The target is a CopG family ribbon-helix-helix protein from Spirochaetales.

Target sequence: MKKIVVGIRIDEYLRDKLQKLAKSEGKTLSSYISEKIEDSISETERIDLLVRNMYEEVLKLGDMLSLMMGFNTETYATMISRISVDFTEAQLKASKERRNGVLKGLRKYLRETNERLNEGANVWIGEKDISEMESIH

Starting minibinder: MSKAEKLEKATKFLKKAKKFLKKASKKILKVLENPESFSKKVQKSIQKNLKKAEKVLLKNIDMLEEIINS

The predicted pose of the binder on its target:
Amino acid sequence: MKKIVVGIRIDEYLRDKLQKLAKSEGKTLSSYISEKIEDSISETERIDLLVRNMYEEVLKLGDMLSLMMGFNTETYATMISRISVDFTEAQLKASKERRNGVLKGLRKYLRETNERLNEGANVWIGEKDISEMESIH
Amino acid sequence: MSKAEKLEKATKFLKKAKKFLKKASKKILKVLENPESFSKKVQKSIQKNLKKAEKVLLKNIDMLEEIINS
């Protein structure tokens, strides 16, 4: 790992505070500052990933909503068309089985989405809430 | 309740789901634009809206099952 030196200007109060914190952890000032910068960047990247993953779940539910709106409309059309079209008993049974199959698939998809949402709720990016996560269960 | 009344109620559940998803989406986009606004409270609020959307989607499915199998 290649390290370079970067100069920064900070006020005396901040430097003294950072020195006390570094000393309490047995680290040099330089090592402490470098570590905190790396932790901050890493935390930001983890938060971005978490938020983008939640957005993907919103898009998946949006897609499911679009499909369910179409199926809702199909159900309405089926109710209306039944008045004017003679269907055989076999055709009516096949239609009912197909529509129930679609609903079973939608329930499964919702169940899987719920499982992913619960997994996301149990994972917190940020060390501040570790104790809260442990108390949930 | 008639099949038509059940279908109207099912449609209302879909409209509620759309509202919850829209709320979750808006909150997520705000965090993407300003990551400093992200917190455990914001995360819980987003997840709550997603779970509410899921709940009303399940209610829609229940109504459609009643229509199909009645």
């Amino acid at each position: 790992m290649k390290k370079i030196v970067v100069g920064i200007r900070i006020d005396e109060y901040l430097r003294d505070k950072l020195q006390k914190l570094a000393k309490s952890e047995g680290k040099t000032l330089s090592s402490y500052i470098s570590e905190k910068i790396e932790d901050s960047i890493s935390e930001t990247e983890r938060i971005d990933l978490l938020v983008r993953n939640m957005y993907e779940e919103v898009l998946k539910l949006g897609d499911m909503l679009s499909l369910m709106m179409g199926f809702n409309t199909e159900t309405y059309a089926t109710m209306i068309s039944r008045i004017s079209v003679d269907f055989t008993e076999a055709q009516l049974k096949a239609s009912k089985e197909r529509r129930n199959g679609v609903l079973k698939g939608l329930r499964k998809y919702l169940r899987e989405t719920n499982e992913r949402l619960n997994e996301g709720a149990n994972v917190w990016i940020g060390e501040k809430d570790i104790s809260e996560m442990e108390s949930i269960h | 309740m008639s099949k038509a009344e059940k279908l109207e109620k099912a449609t209302k559940f879909l409209k509620k789901a759309k509202k919850f998803l829209k709320k979750a989406s808006k909150k997520i986009l705000k965090v993407l634009e300003n990551p400093e606004s992200f917190s455990k409270k914001v995360q819980k609020s987003i997840q709550k809206n997603l779970k509410k959307a899921e709940k009303v989607l399940l209610k829609n499915i229940d109504m459609l099952e009643e229509i199909i199998n009645s």

All structures and outcomes here are computed predictions, and none has been checked by experiment.

## Design 1: Q43E

The Q43E variant is predicted to associate with the target less readily than the starting binder. Q43, in binder helix 2, lies against target W124, and with glutamate there the complex cannot be modelled reliably. The two side chains have nearly the same shape, so the likely cost is a charge beside the aromatic ring.

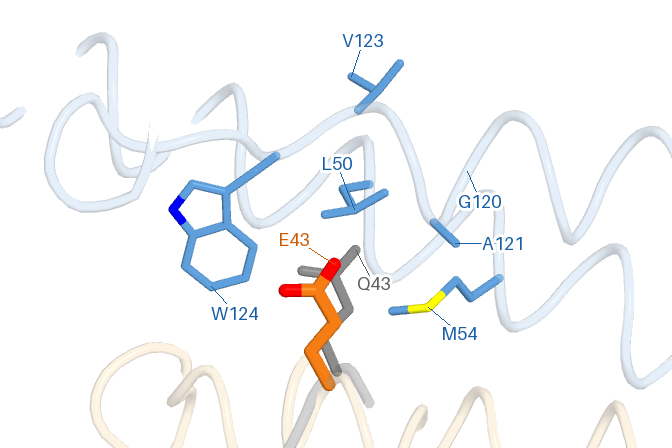
Q43E overlaid on the earlier pose near target M54 and W124, with the old side chain gray, the new one orange and target residues blue. The close-ups each come from a single predicted structure, whose polar contacts are dashed; the text goes by what most predictions agree on, which may be fewer bonds.

## Design 2: L14I and L50K

For L14I with L50K, the predicted outcome is a large loss of affinity. L14, in binder helix 1, nestles among target L65, M68, M69 and N72, while L50 in helix 2 meets target V58 and L117. No dependable pose emerges. Burying lysine is probably costly, but isoleucine's different branching could also contribute.

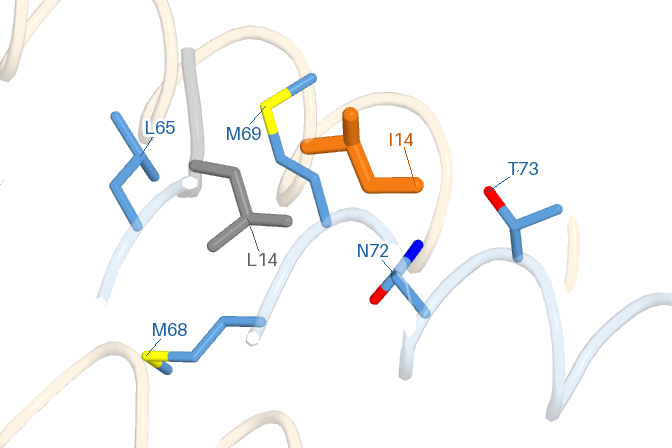
L14I overlaid on the earlier pose, among target L65, M68, M69 and N72.

## Design 3: L7Y

Under L7Y, predicted affinity moves upward, making this the running best. The helix 1 leucine touches target Y76, whereas the tyrosine has no consistent partner. The binder shifts, and its I28, L32 and I68 lose contact with target V51, R52 and L103, respectively. These changes do not explain the gain.

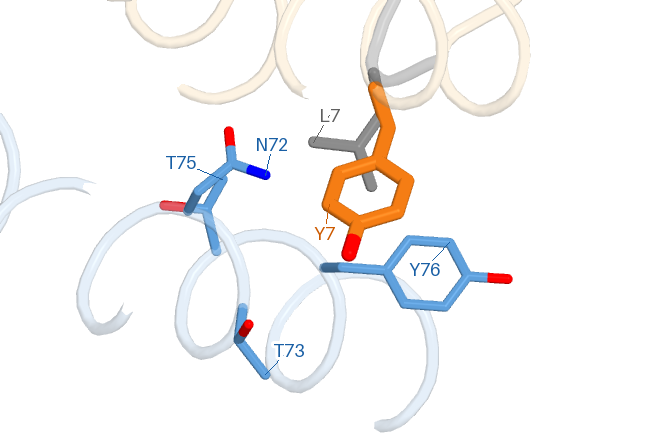
L7Y near target N72, T75 and Y76.

## Design 4: L57F

Here L57F is evaluated, and the result is a predicted binder far looser than the running best. In the current pose, L57 in helix 2 rests on target L61. The variant cannot be placed with confidence, perhaps because a rigid ring is too bulky for the space leucine fills.

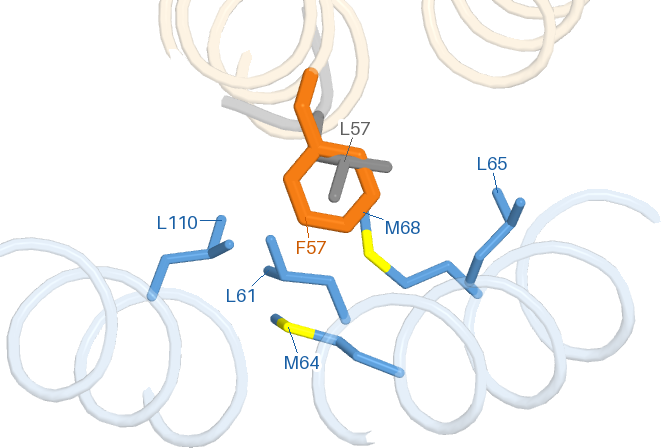
L57F overlaid on the earlier pose, near target L61, M68 and L110.

## Design 5: K48S

The K48S variant is expected to associate about as readily as the running best, and is not kept. The pose shifts, but neither side chain at this helix 2 position steadily touches the target, which suggests that the lysine's charge matters little.

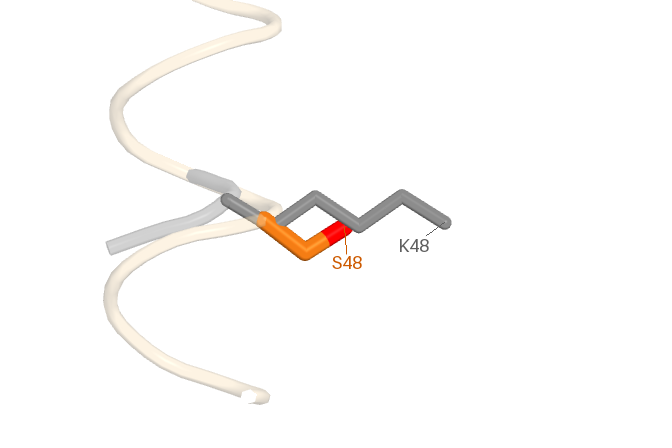
K48S with the old binder overlaid on the new pose and no target residue close enough to draw.

## Design 6: I61H and I67E

For I61H with I67E, the prediction is a loss of affinity. Neither helix 2 isoleucine has a stable contact in the running best. The variant sits differently, with H61 packing and hydrogen bonding against target Y55 and E67 grazing target V51. The new bond evidently does not compensate, though neither edit can be singled out.

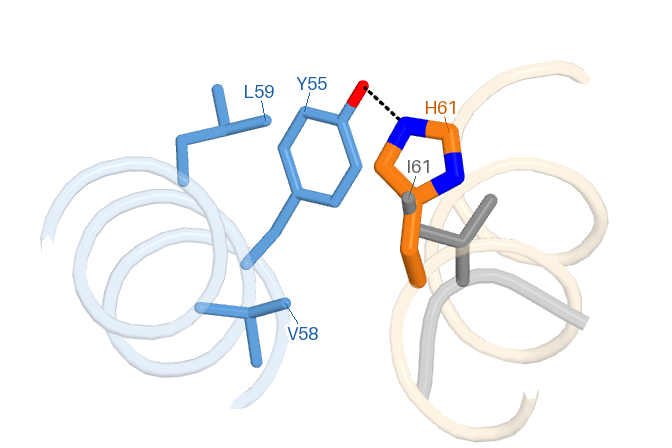
I61H near target Y55, V58 and L59, with the old binder overlaid on the new pose.

## Design 7: S70Y

Under S70Y, predicted affinity rises sharply, and the edit joins L7Y in the running best. The binder's terminal residue has no persistent contact before or after. However, the pose shifts: binder K3 reaches target I80, K51 hydrogen bonds to target N118, and E54 meets target L110. The benefit looks indirect, and the contacts do not show how tyrosine causes it.

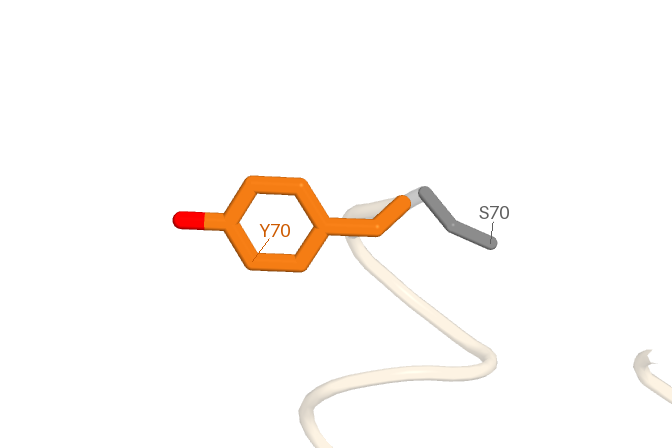
S70Y, with no target residue close enough to draw.

## Design 8: I68V

I68V is evaluated next, and the binder is modelled as far looser than the running best. Near the end of helix 2, I68 touches target T75, K96, R99 and L103. Valine, a carbon smaller, keeps only K96 and R99. The lost packing plausibly outweighs a hydrogen bond gained between binder T11 and target N72.

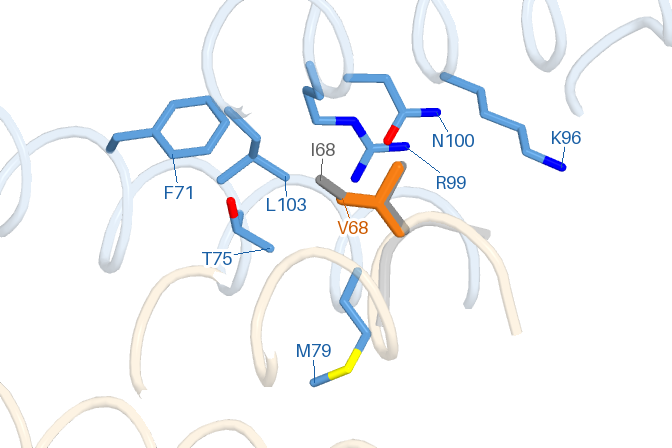
I68V among target T75, K96, R99 and L103.

## Design 9: L64H and I68V

With L64H and I68V together, the binder is predicted to associate more readily than the running best, and both edits carry forward. H64, in helix 2, keeps leucine's contacts with target F71, N72 and L103, adds packing against T75, and hydrogen bonds to N72 and T75. Binder Y7 and T11 also gain bonds to target N72, while binder N60 loses its own.

V68 again reaches only target K96 and R99. Since I68V alone fares badly, the improvement points to histidine, whose ring seems suited to this partly polar patch and may cover what valine leaves open. L64H is not tried alone.

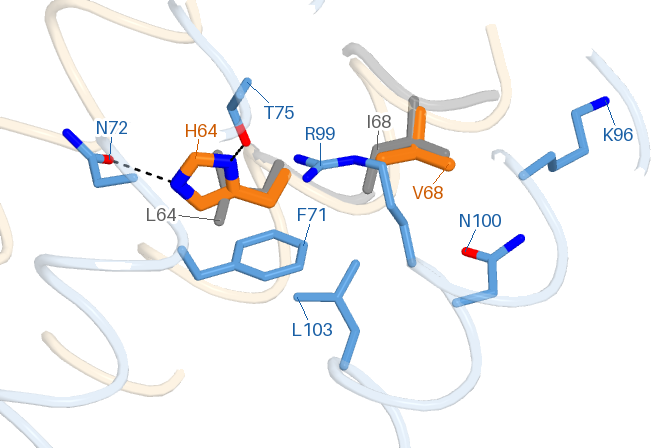
L64H and I68V with target F71, N72, T75, K96, R99 and L103.

## Design 10: T11A

For T11A, the computed outcome is a loss of affinity. The threonine in helix 1 hydrogen bonds to target N72, which alanine hardly reaches. Binder Y7 also lets go of N72. New bonds from binder E8 to target Y76 and from binder N60 to target N72 apparently do not replace that arrangement.

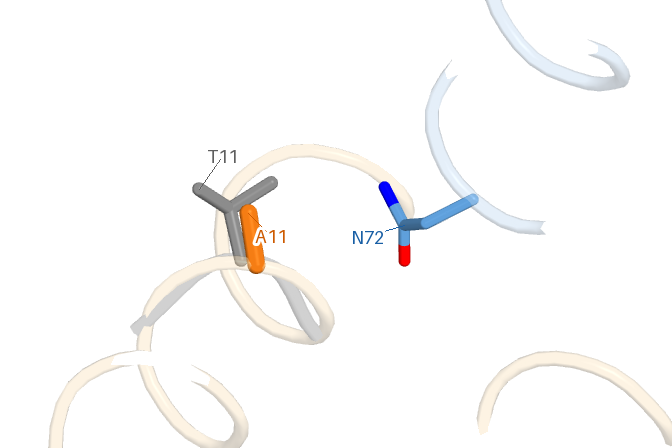
T11A beside target N72.

## Design 11: E65V

Under E65V, predicted affinity drops steeply. E65, in helix 2, lies against target L103 and forms a salt bridge with R107. The variant has no reliable pose. Valine cannot pair with arginine and is a poorer helix former, and either could matter.

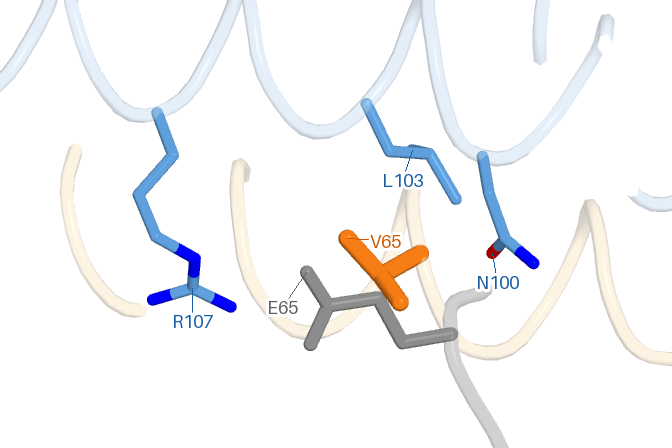
E65V overlaid on the earlier pose, near target N100, L103 and R107.

## Design 12: L14F and E65D

The pair under evaluation is L14F and E65D, and the binder is predicted to be much looser than the running best. No convincing complex emerges. Phenylalanine may crowd the site around target M68 and M69, while the shorter aspartate may struggle to reach target R107. Their effects cannot be separated.

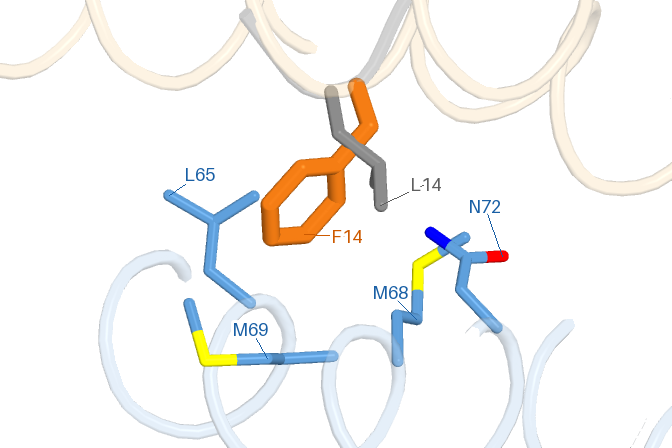
L14F with target L65, M68, M69 and N72.

## Design 13: K18W and V68R

The variant carrying K18W and V68R is expected to associate far less readily than the running best. K18 in helix 1 leans on target L65, and V68 on target K96 and R99; where their replacements sit is uncertain. Arginine could be repelled by those basic neighbours, and tryptophan could be too large.

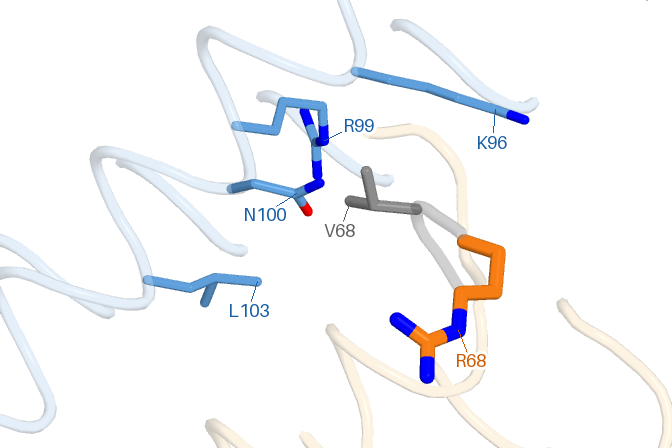
V68R near target K96, R99, N100 and L103.

## Design 14: D62E and E65M

For D62E with E65M, the predicted outcome is a large loss of affinity. Both original helix 2 acids form salt bridges with target R107. Afterwards E62 has no regular partner, and M65 rests against target L103, K104 and R107. Packing seems a poor substitute for the bridges, and keeping the charge at position 62 does not preserve its pairing here.

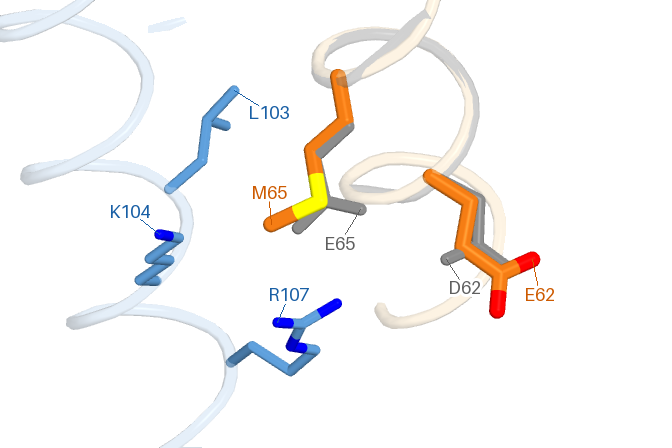
D62E and E65M with target L103, K104 and R107.

## Design 15: L32F

Under L32F, modelled affinity falls a long way. L32, late in helix 1, touches target V51, and with phenylalanine the binder has no trustworthy placement. The larger ring may not fit at this end of the interface.

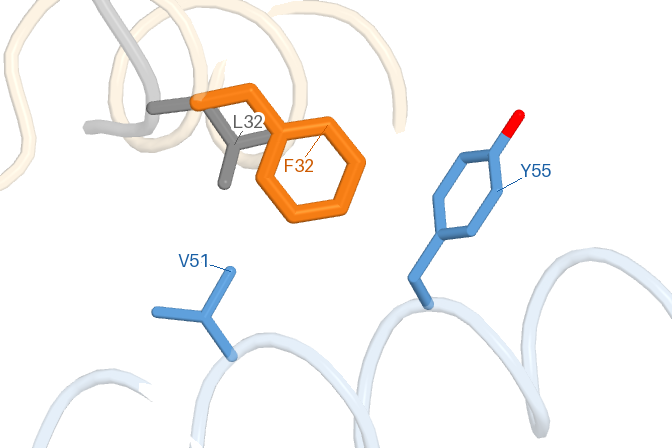
L32F overlaid on the earlier pose, beside target V51 and Y55.

## Design 16: L14T

This time L14T is evaluated, giving a binder predicted to be looser than the running best. Threonine still touches target L65, M68 and M69 and now hydrogen bonds to N72, but binder Y7 and T11 lose their bonds to that asparagine. It probably fills the hydrophobic site less well while disturbing the neighbouring polar contacts.

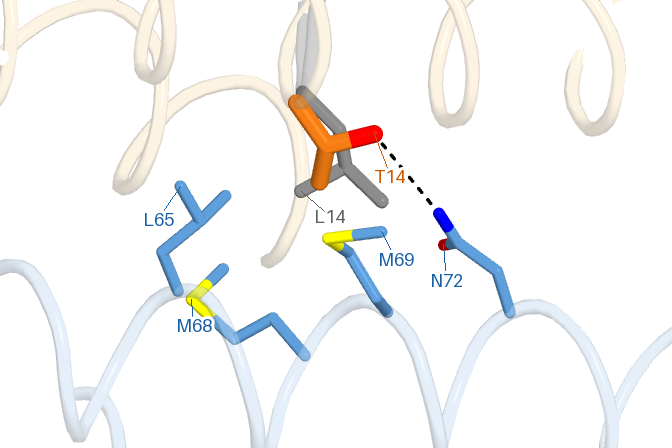
L14T among target L65, M68, M69 and N72.

## Design 17: A4N and S39L

With A4N and S39L, the binder is predicted to associate much less readily than the running best. A4 in helix 1 only brushes target M79, as S39 in the loop does target W124. The variant's pose is unresolved, and such faint original contacts do not explain so large a loss.

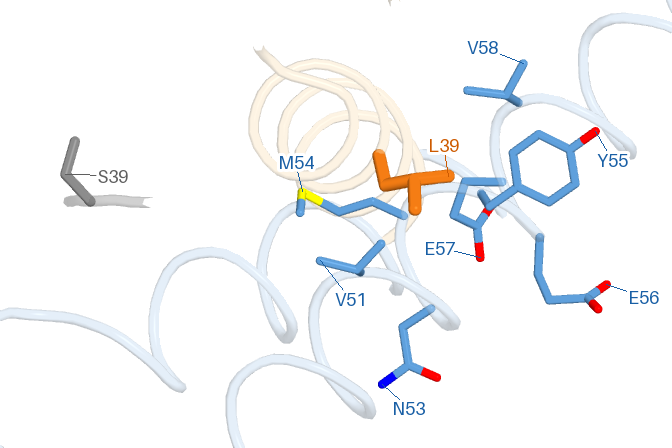
S39L overlaid on the earlier pose, with target V51, M54 and Y55.

## Design 18: L32A

For L32A, the prediction is essentially no change in affinity, and the running best stays. Alanine scarcely reaches leucine's partner, target V51. Binder F38 loses contact with target V51 and M54, while binder L50 gains target L61. Taken with L32F, this suggests that position 32 tolerates trimming much better than enlargement.

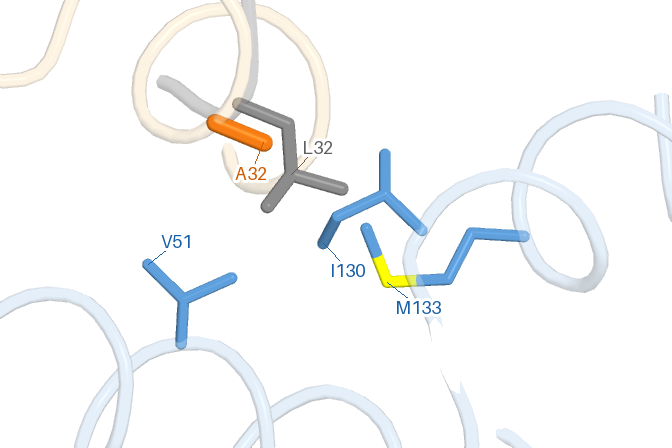
L32A near target V51, I130 and M133.

## Design 19: L21F and S39F

Under L21F and S39F, expected affinity moves far downward. L21 in helix 1 sits against target L61, and S39 just skims target W124. The variant cannot be positioned reliably. Crowding in the helix interface or a disturbed loop could be responsible, but neither edit is tested alone.

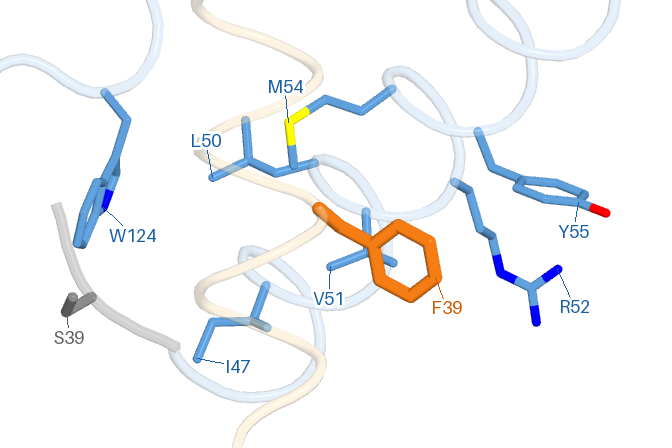
S39F overlaid on the earlier pose, with target I47, V51, M54 and W124.

## The overall best design

Design 9 is the overall best. It carries L7Y, L64H, I68V and S70Y, has a confidently modelled interface, and is predicted to bind far better than the starting binder.

Final sequence: MSKAEKYEKATKFLKKAKKFLKKASKKILKVLENPESFSKKVQKSIQKNLKKAEKVLLKNIDMHEEIVNY

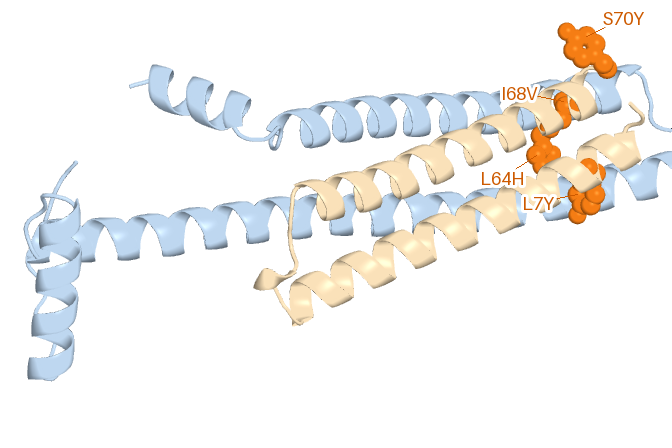
The final complex, with the target pale blue, the binder pale orange and side chains that differ from the start as orange spheres.

## What this target wants

The predictions favor aliphatic side chains along the target's hydrophobic helical surface. Binder L14, L21, I28, L50, L57 and I61 form that face, with loop residue F38 reaching target W124. Leucine is preferred to threonine at 14 and to phenylalanine at 57.

Around target N72 and T75, they favor side chains that can hydrogen bond: binder T11, H64 and Y7, which in the final complex also lies against target Y76 and M79. Target R107 is best served by the binder's acidic pair, D62 and E65. Valine at 68 is supported only alongside H64, and tyrosine at 70 is favored without a clear contact to explain it.

The predictions argue against a negative charge at binder position 43, removing the hydroxyl at 11 or the acid at 65, and phenylalanine at 32. Positive charge at 50 or 68 and extra bulk at 14, 18, 21 or 39 also look risky, although that evidence comes only from paired edits.